A methionine sits on a helix of our target, an acyl-CoA thioesterase from Enterobacterales, amid hydrophobic side chains and flanked by strands with which a binder can pair.

Target sequence: MFSKIYEVDESHIDFQGVVDGLYYPFYMEWARHAFMREALGIDIEEEFKQGRLYMVLEYSLRFRQSLKKGDTLEVTCQLEKNVKRNRSTSLSRSA

Our starting minibinder, 66 residues long: SEEALRLLLDGGEAVFPFSARDTSGDLILEAEMKVRHSSDPDPSARYEVIEYRDGDARVISIRRVN

Predicted structure:
């Protein structure tokens, strides 16, 4: 399983003393780029030079708890092999 | 791996699930990116940012709307 470790720096901490929730997308993007290069053999910079782009269509985060200054974060990244999209039927019926 | 890469390169969608844990092994967050290969940039792309709560969990979703 592919993973990368990141350290929480003081500059990542918001006024409440926890990691700014908007900073987590950077950790995820960094981990995905590393995963693509190291595990999948896709060099995104080289792909760009060849006119190939990898566009993010959707991005979601579900927060369980917060990190503090000095904590470490181990980010695991995978690629789903065969995606039958498990889309919830989104809207409840209106009465 | 190679099969999923082929799907991505052929204009399909690839999903990258993430989990993040602290040093104690406690789950901090889960995330998911859906990615598509394209031969051209799309400056017309528009994104919607939605934040909501699911029980005690805070969820942020960013998705393309066009």
């Amino acid at each position: 399983m592919f993973s990368k470790i990141y350290e929480v720096d003081e500059s990542h901490i918001d006024f409440q003393g926890v990691v700014d929730g908007l900073y987590y997308p950077f950790y995820m993007e960094w981990a995905r780029h590393a995963f693509m290069r190291e595990a999948l053999g896709i060099d995104i910079e080289e792909e760009f030079k060849q006119g190939r782009l990898y566009m993010v269509l959707e991005y979601s985060l579900r927060f369980r708890q917060s990190l503090k200054k000095g904590d470490t974060l181990e980010v695991t990244c995978q690629l789903e092999k065969n995606v039958k999209r498990n889309r919830s039927t989104s809207l409840s019926r209106s009465a | 791996s190679e099969e999923a890469l082929r799907l991505l390169l052929d204009g399909g969608e690839a999903v990258f699930p993430f989990s993040a844990r602290d040093t104690s092994g406690d789950l901090i967050l889960e995330a998911e990116m859906k990615v598509r290969h394209s031969s051209d940039p799309d400056p017309s792309a528009r994104y919607e940012v939605i934040e909501y709560r699911d029980g005690d969990a805070r969820v942020i979703s960013i998705r393309r709307v066009n």

Every structure and binding verdict here comes from a prediction of the interface, and none is backed by experiment. Each candidate makes changes to the best binder so far, called the reference.

Problem: What happens with Val15Tyr and Arg63Trp?

Solution: Predicted binding is about the same, so the reference stays. Tyr15 keeps the backbone hydrogen bond to target Glu80 while shifting its packing from that residue to Asn82. Trp63 leans on target Glu58, as arginine does.

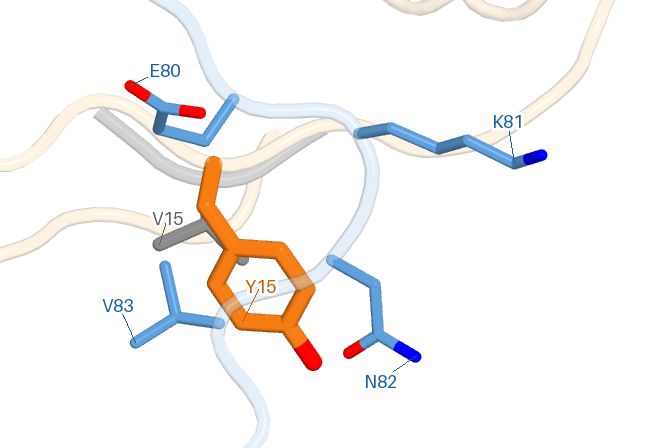
Val15Tyr beside target Glu80, Asn82 and Val83, with the old side chain gray, the new one orange and target residues blue. Each close-up shows one of several predicted models, with close polar atoms joined by dashes; a bond that most other predictions lack is treated as absent in the text.

Problem: How about Ser19Ala with Ala31Ile?

Solution: This candidate is predicted to bind more weakly and is dropped. Ala19 still pairs with target Thr76, and Ile31 meets the same target residues as before, Met28 and Leu61. However, binder Ala20 loses target Leu73 and Val75, perhaps because added bulk displaces its strand.

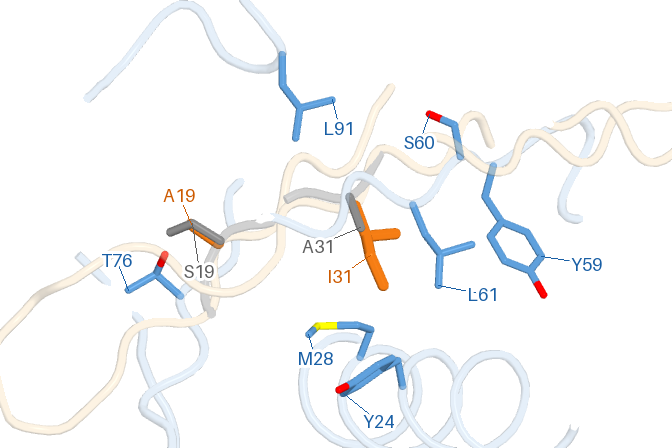
Ala31Ile and Ser19Ala, with target Met28, Leu61 and Thr76.

Problem: What do Ile28Val, Glu32Asn and Asp54Glu do together?

Solution: Little changes in predicted binding, and the reference stands. The shorter Val28 loses target Tyr24 but keeps its backbone bonds. Asn32 removes a negative charge near target Glu80, and Glu54 preserves the salt bridge to target Arg62.

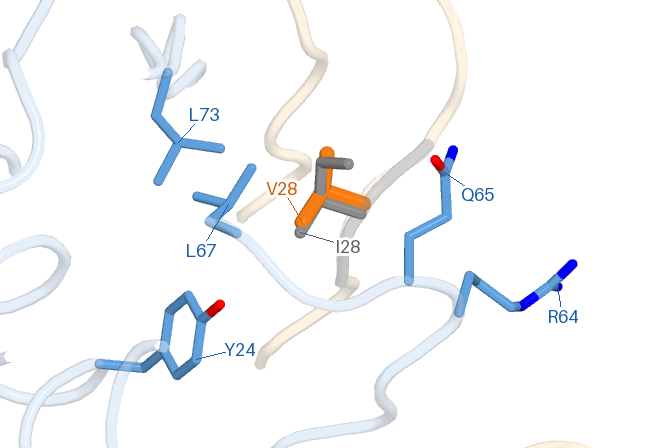
Ile28Val among target Tyr24, Gln65, Leu67 and Leu73.

Problem: Where do Thr23Ser and Ser38Thr take us?

Solution: To a candidate predicted to bind more tightly, our new reference. In a binder loop, Thr23 only grazes the target, whereas Ser23 hydrogen-bonds to its Asp71. On the second strand, Thr38 retains the backbone bond to target Leu53 and, with an extra methyl group, also rests against that residue. Either change could be responsible.

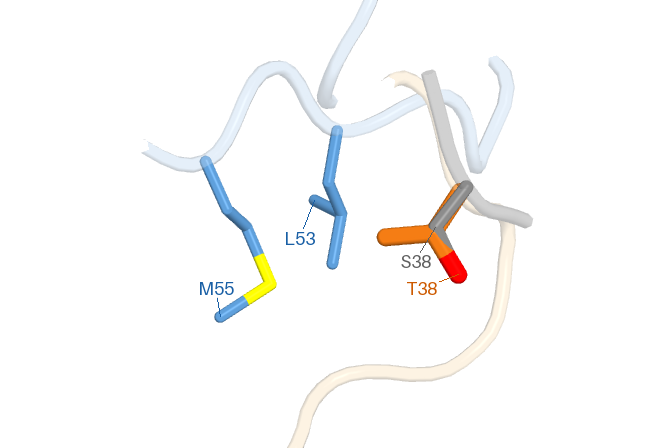
Ser38Thr beside target Leu53 and Met55.

Problem: Does lengthening two acids, Asp22Glu and Asp40Glu, matter?

Solution: Predicted binding holds level, and neither is kept. Glu22 still puts negative charge near target Asp71, and Glu40 remains at the fringe of target Leu53. Binder Ser23 loses its hydrogen bond, at no evident net cost.

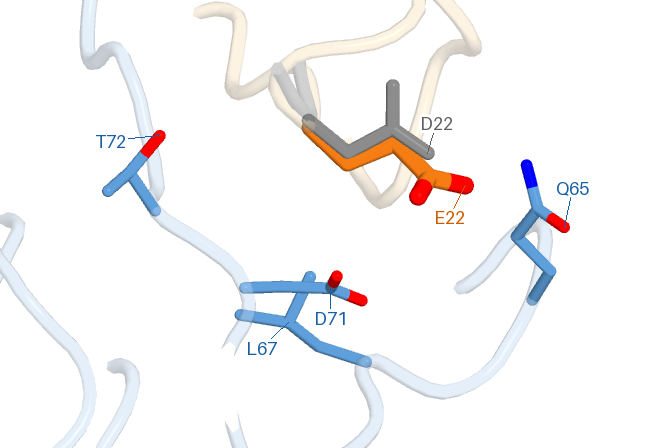
Asp22Glu near target Asp71 and Thr72.

Problem: What would you expect from Lys34Ile and Ser61Arg?

Solution: The binder is predicted to bind more tightly, and both changes carry forward. Ile34 gives up lysine's salt bridge to target Glu58 but maintains the backbone pairing. On the fourth strand, Arg61 replaces a scarcely engaged serine, takes over that bridge and contacts target Ser60. Isoleucine's preference for strands may also help.

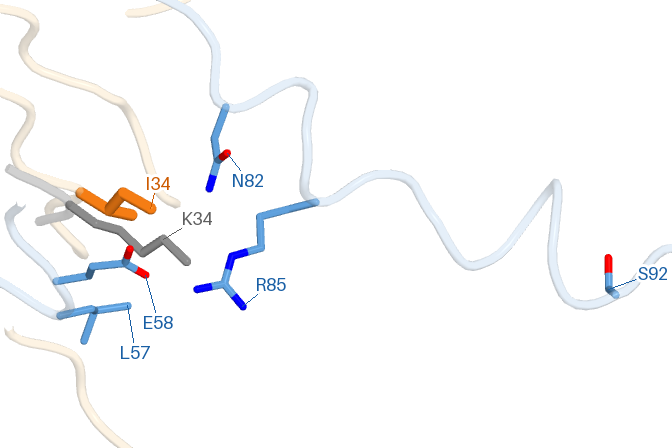
Lys34Ile beside target Leu57 and Glu58.

Problem: And Tyr47Trp with Arg61Asn?

Solution: The prediction is a tie, leaving the reference in place. Trp47 trades a hydrogen bond to the backbone of target Val56 for contact with neighbouring Leu57. Asn61 hydrogen-bonds to target Glu58, suggesting that a neutral polar partner can serve there too.

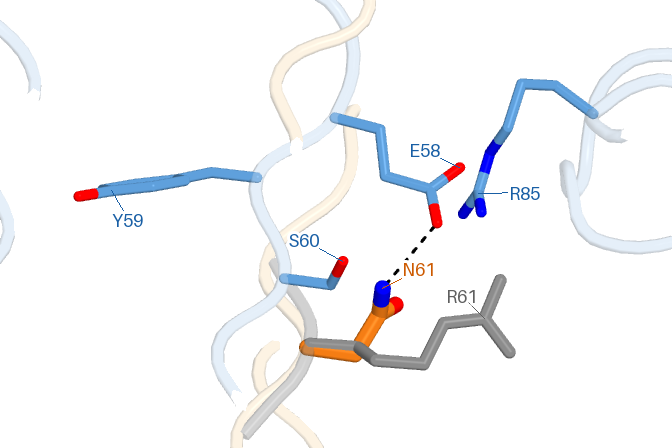
Arg61Asn with target Glu58, Tyr59 and Ser60.

Problem: What if we trim side chains with Ile28Val and Thr38Ser?

Solution: Modelled binding is much the same, so neither is adopted. Val28 reaches all of isoleucine's partners this time. Ser38 loses the packing against target Leu53 but retains the backbone bond, so that methyl group looks dispensable here.

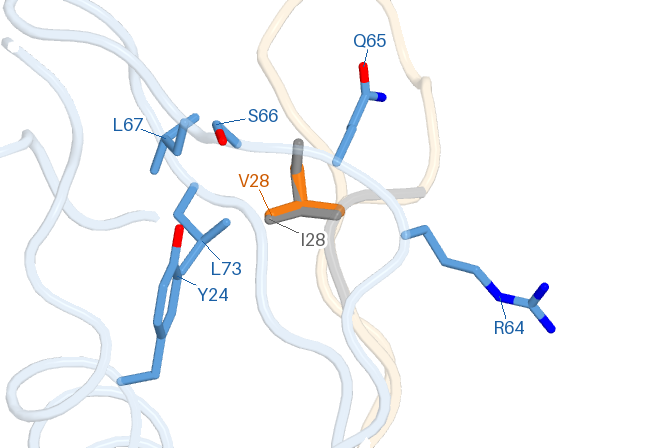
Ile28Val with target Tyr24, Arg64, Gln65 and Leu67.

Problem: How do Glu32Asn and His37Lys fare?

Solution: They leave predicted binding essentially unchanged and are set aside. Asn32 continues the backbone pairing with target Ser60. Lys37 lies against target Arg52 and Tyr54 as histidine does, though it brings positive charge close to the arginine.

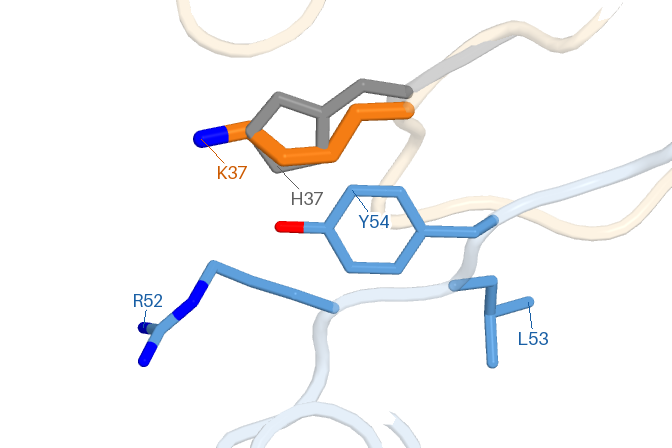
His37Lys beside target Arg52 and Tyr54.

Problem: What follows from Ala20Leu and Ile28Val?

Solution: The candidate is predicted to bind more tightly and becomes the reference. On the first strand, Ala20 reaches only target Leu73, while Leu20 extends to Tyr24, Met28 and Val75 as well. Binder Val28 relinquishes target Leu73. Since earlier candidates carrying Val28 tie, leucine filling this hydrophobic pocket is the likelier explanation.

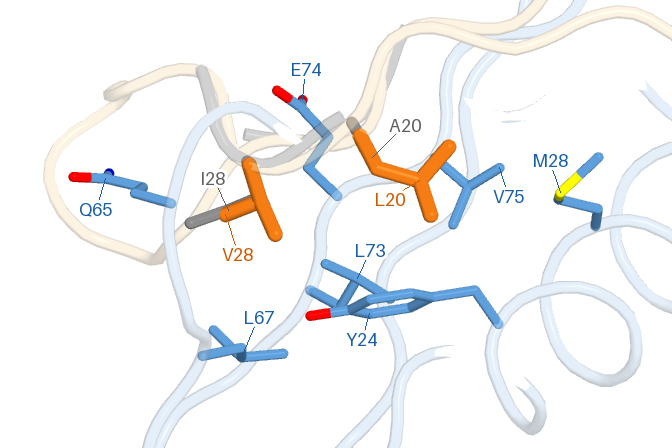
Ile28Val and Ala20Leu among target Tyr24, Met28, Leu73 and Val75.

Problem: Suppose we make Leu20Phe and Asp22Leu. What then?

Solution: No clear difference in binding is predicted, and the reference holds. Phe20 keeps leucine's partners and adds target Tyr27. Leu22 replaces the like-charge encounter with target Asp71 by simple contact, but binder Ser23 loses its hydrogen bonding there. Gains and losses may cancel.

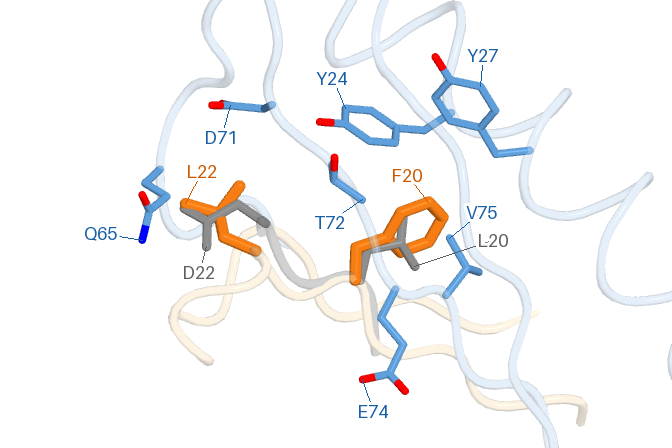
Leu20Phe and Asp22Leu with target Tyr24, Tyr27, Asp71 and Val75.

Problem: What comes of Asp22Asn, Ser23Ala and Arg36Pro?

Solution: This candidate is predicted to bind far more weakly and is discarded. Arg36, on the second strand, makes a backbone hydrogen bond with target Met55, and Pro36 loses it. Proline lacks an amide hydrogen and fits strands poorly, making it the main suspect. Yet Ala23 also forfeits a side-chain bond to target Asp71, while Asn22 removes the nearby charge, so the blame is not isolated.

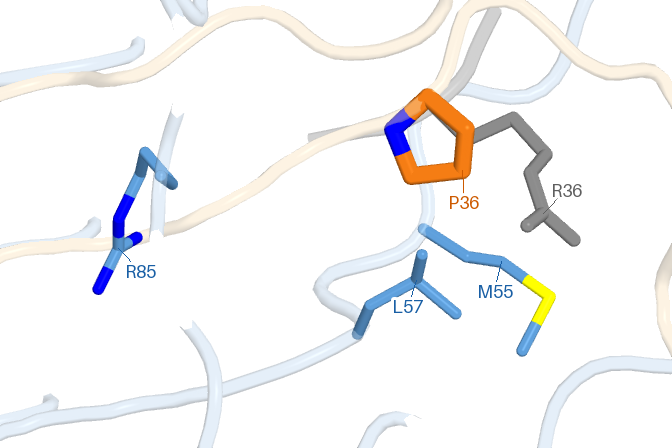
Arg36Pro beside target Met55, Leu57 and Arg85.

Problem: How does Leu20Val with Asp22Asn compare?

Solution: It is predicted to bind more weakly, so we keep the reference. Val20 still touches target Leu73 and Val75 but falls short of Tyr24 and Met28 on the helix. Asn22 sheds the charge near target Asp71 and makes little contact. An underfilled pocket is the probable cause.

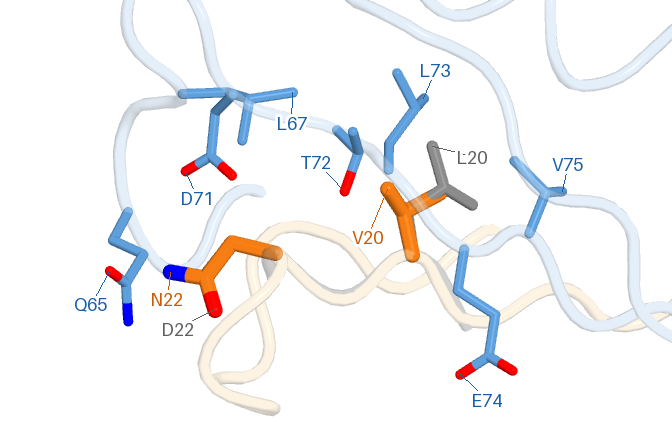
Leu20Val and Asp22Asn near target Asp71, Leu73 and Val75.

Problem: What about introducing charges through Ala14Lys and Pro41Asp?

Solution: Expected binding hardly moves, and neither carries forward. Lys14, like alanine, only skims target Leu79. In a binder loop, Asp41 gives up most of proline's contact with target Leu53, which seems to matter little.

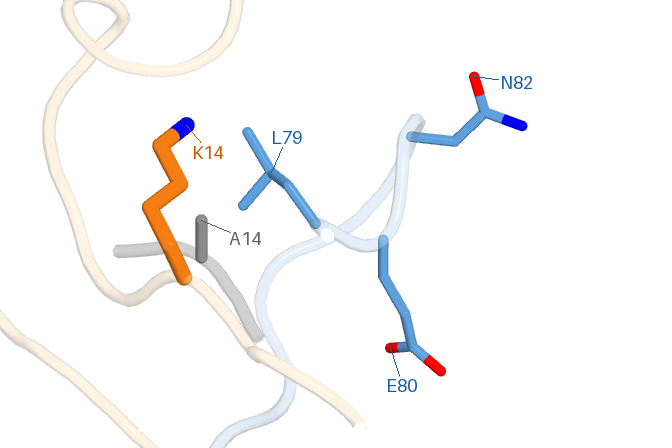
Ala14Lys near target Leu79, Glu80 and Asn82.

Problem: What is the effect of Ser23Arg, Asp26Arg and His37Arg?

Solution: The candidate is predicted to bind about as tightly as the reference, which remains. Arg23 exchanges hydrogen bonding with target Asp71 for a bond to the backbone of adjacent Gly70. Arg26 settles against target Gln65, while Arg37 keeps histidine's partners but places like charge near target Arg52.

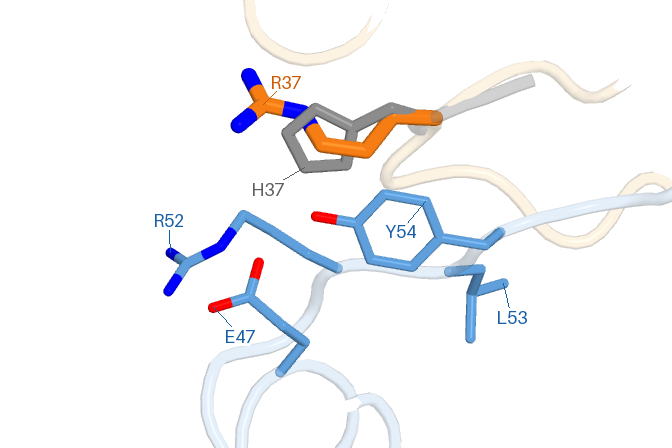
His37Arg beside target Arg52 and Tyr54.

Problem: Where do Ala14Val, Asp22Asn and Met33Ile leave us?

Solution: With a new reference, predicted to bind more tightly. Val14 engages target Leu79, which alanine merely brushes, and Leu8 on the binder's helix gains target Met36, Ile42 and Leu79. Asn22 removes the like charge near target Asp71. Ile33 loses target Glu29 but retains Met28, Arg32, Val56 and Tyr59. Better hydrophobic packing and less repulsion may both contribute, though we cannot apportion the credit.

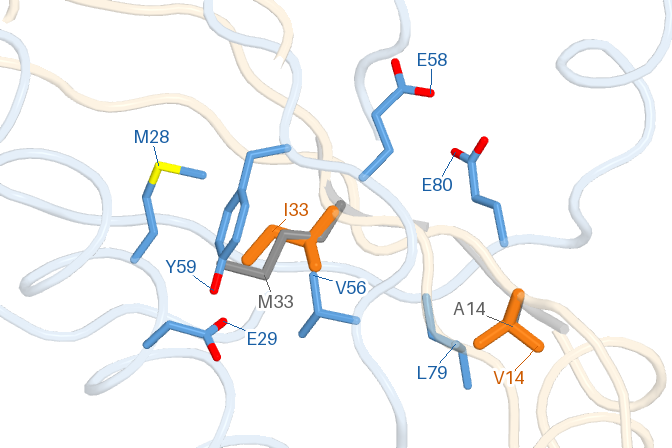
Met33Ile and Ala14Val with target Met28, Val56, Tyr59 and Leu79.

That candidate is the best overall, predicted to bind far more tightly than the start, with a confidently modelled interface. It carries Ala14Val, Ala20Leu, Asp22Asn, Thr23Ser, Ile28Val, Met33Ile, Lys34Ile, Ser38Thr and Ser61Arg.

Final sequence: SEEALRLLLDGGEVVFPFSLRNSSGDLVLEAEIIVRHTSDPDPSARYEVIEYRDGDARVIRIRRVN

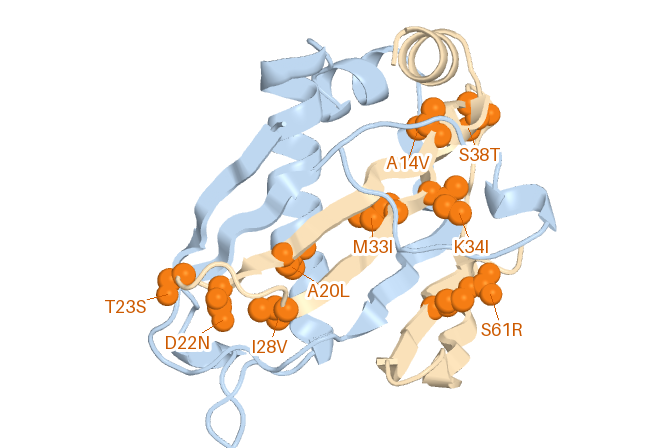
The final complex, with the target pale blue, the binder pale orange and side chains that differ from the start as orange spheres.

So what does this target want? The predictions favor backbone pairing: the binder's first strand runs along target Glu74 to Glu80, and its second and fourth strands pair within target Leu53 to Gln65. They also favor hydrophobic side chains against the target's helix, supplied by binder Phe16, Phe18 and Ile33, and a leucine or phenylalanine at position 20 long enough to reach target Tyr24 and Met28. Binder Val14 and Leu8 extend this packing to target Leu79.

Around that core, the favored design offers target Glu58 a positive or polar partner at position 61, and faces target Asp71 with neutral residues at 22 and 23. The changes to avoid, each seen only alongside others, are proline in the paired strand at 36, a short side chain at 20, and extra bulk at 31 combined with loss of the serine at 19.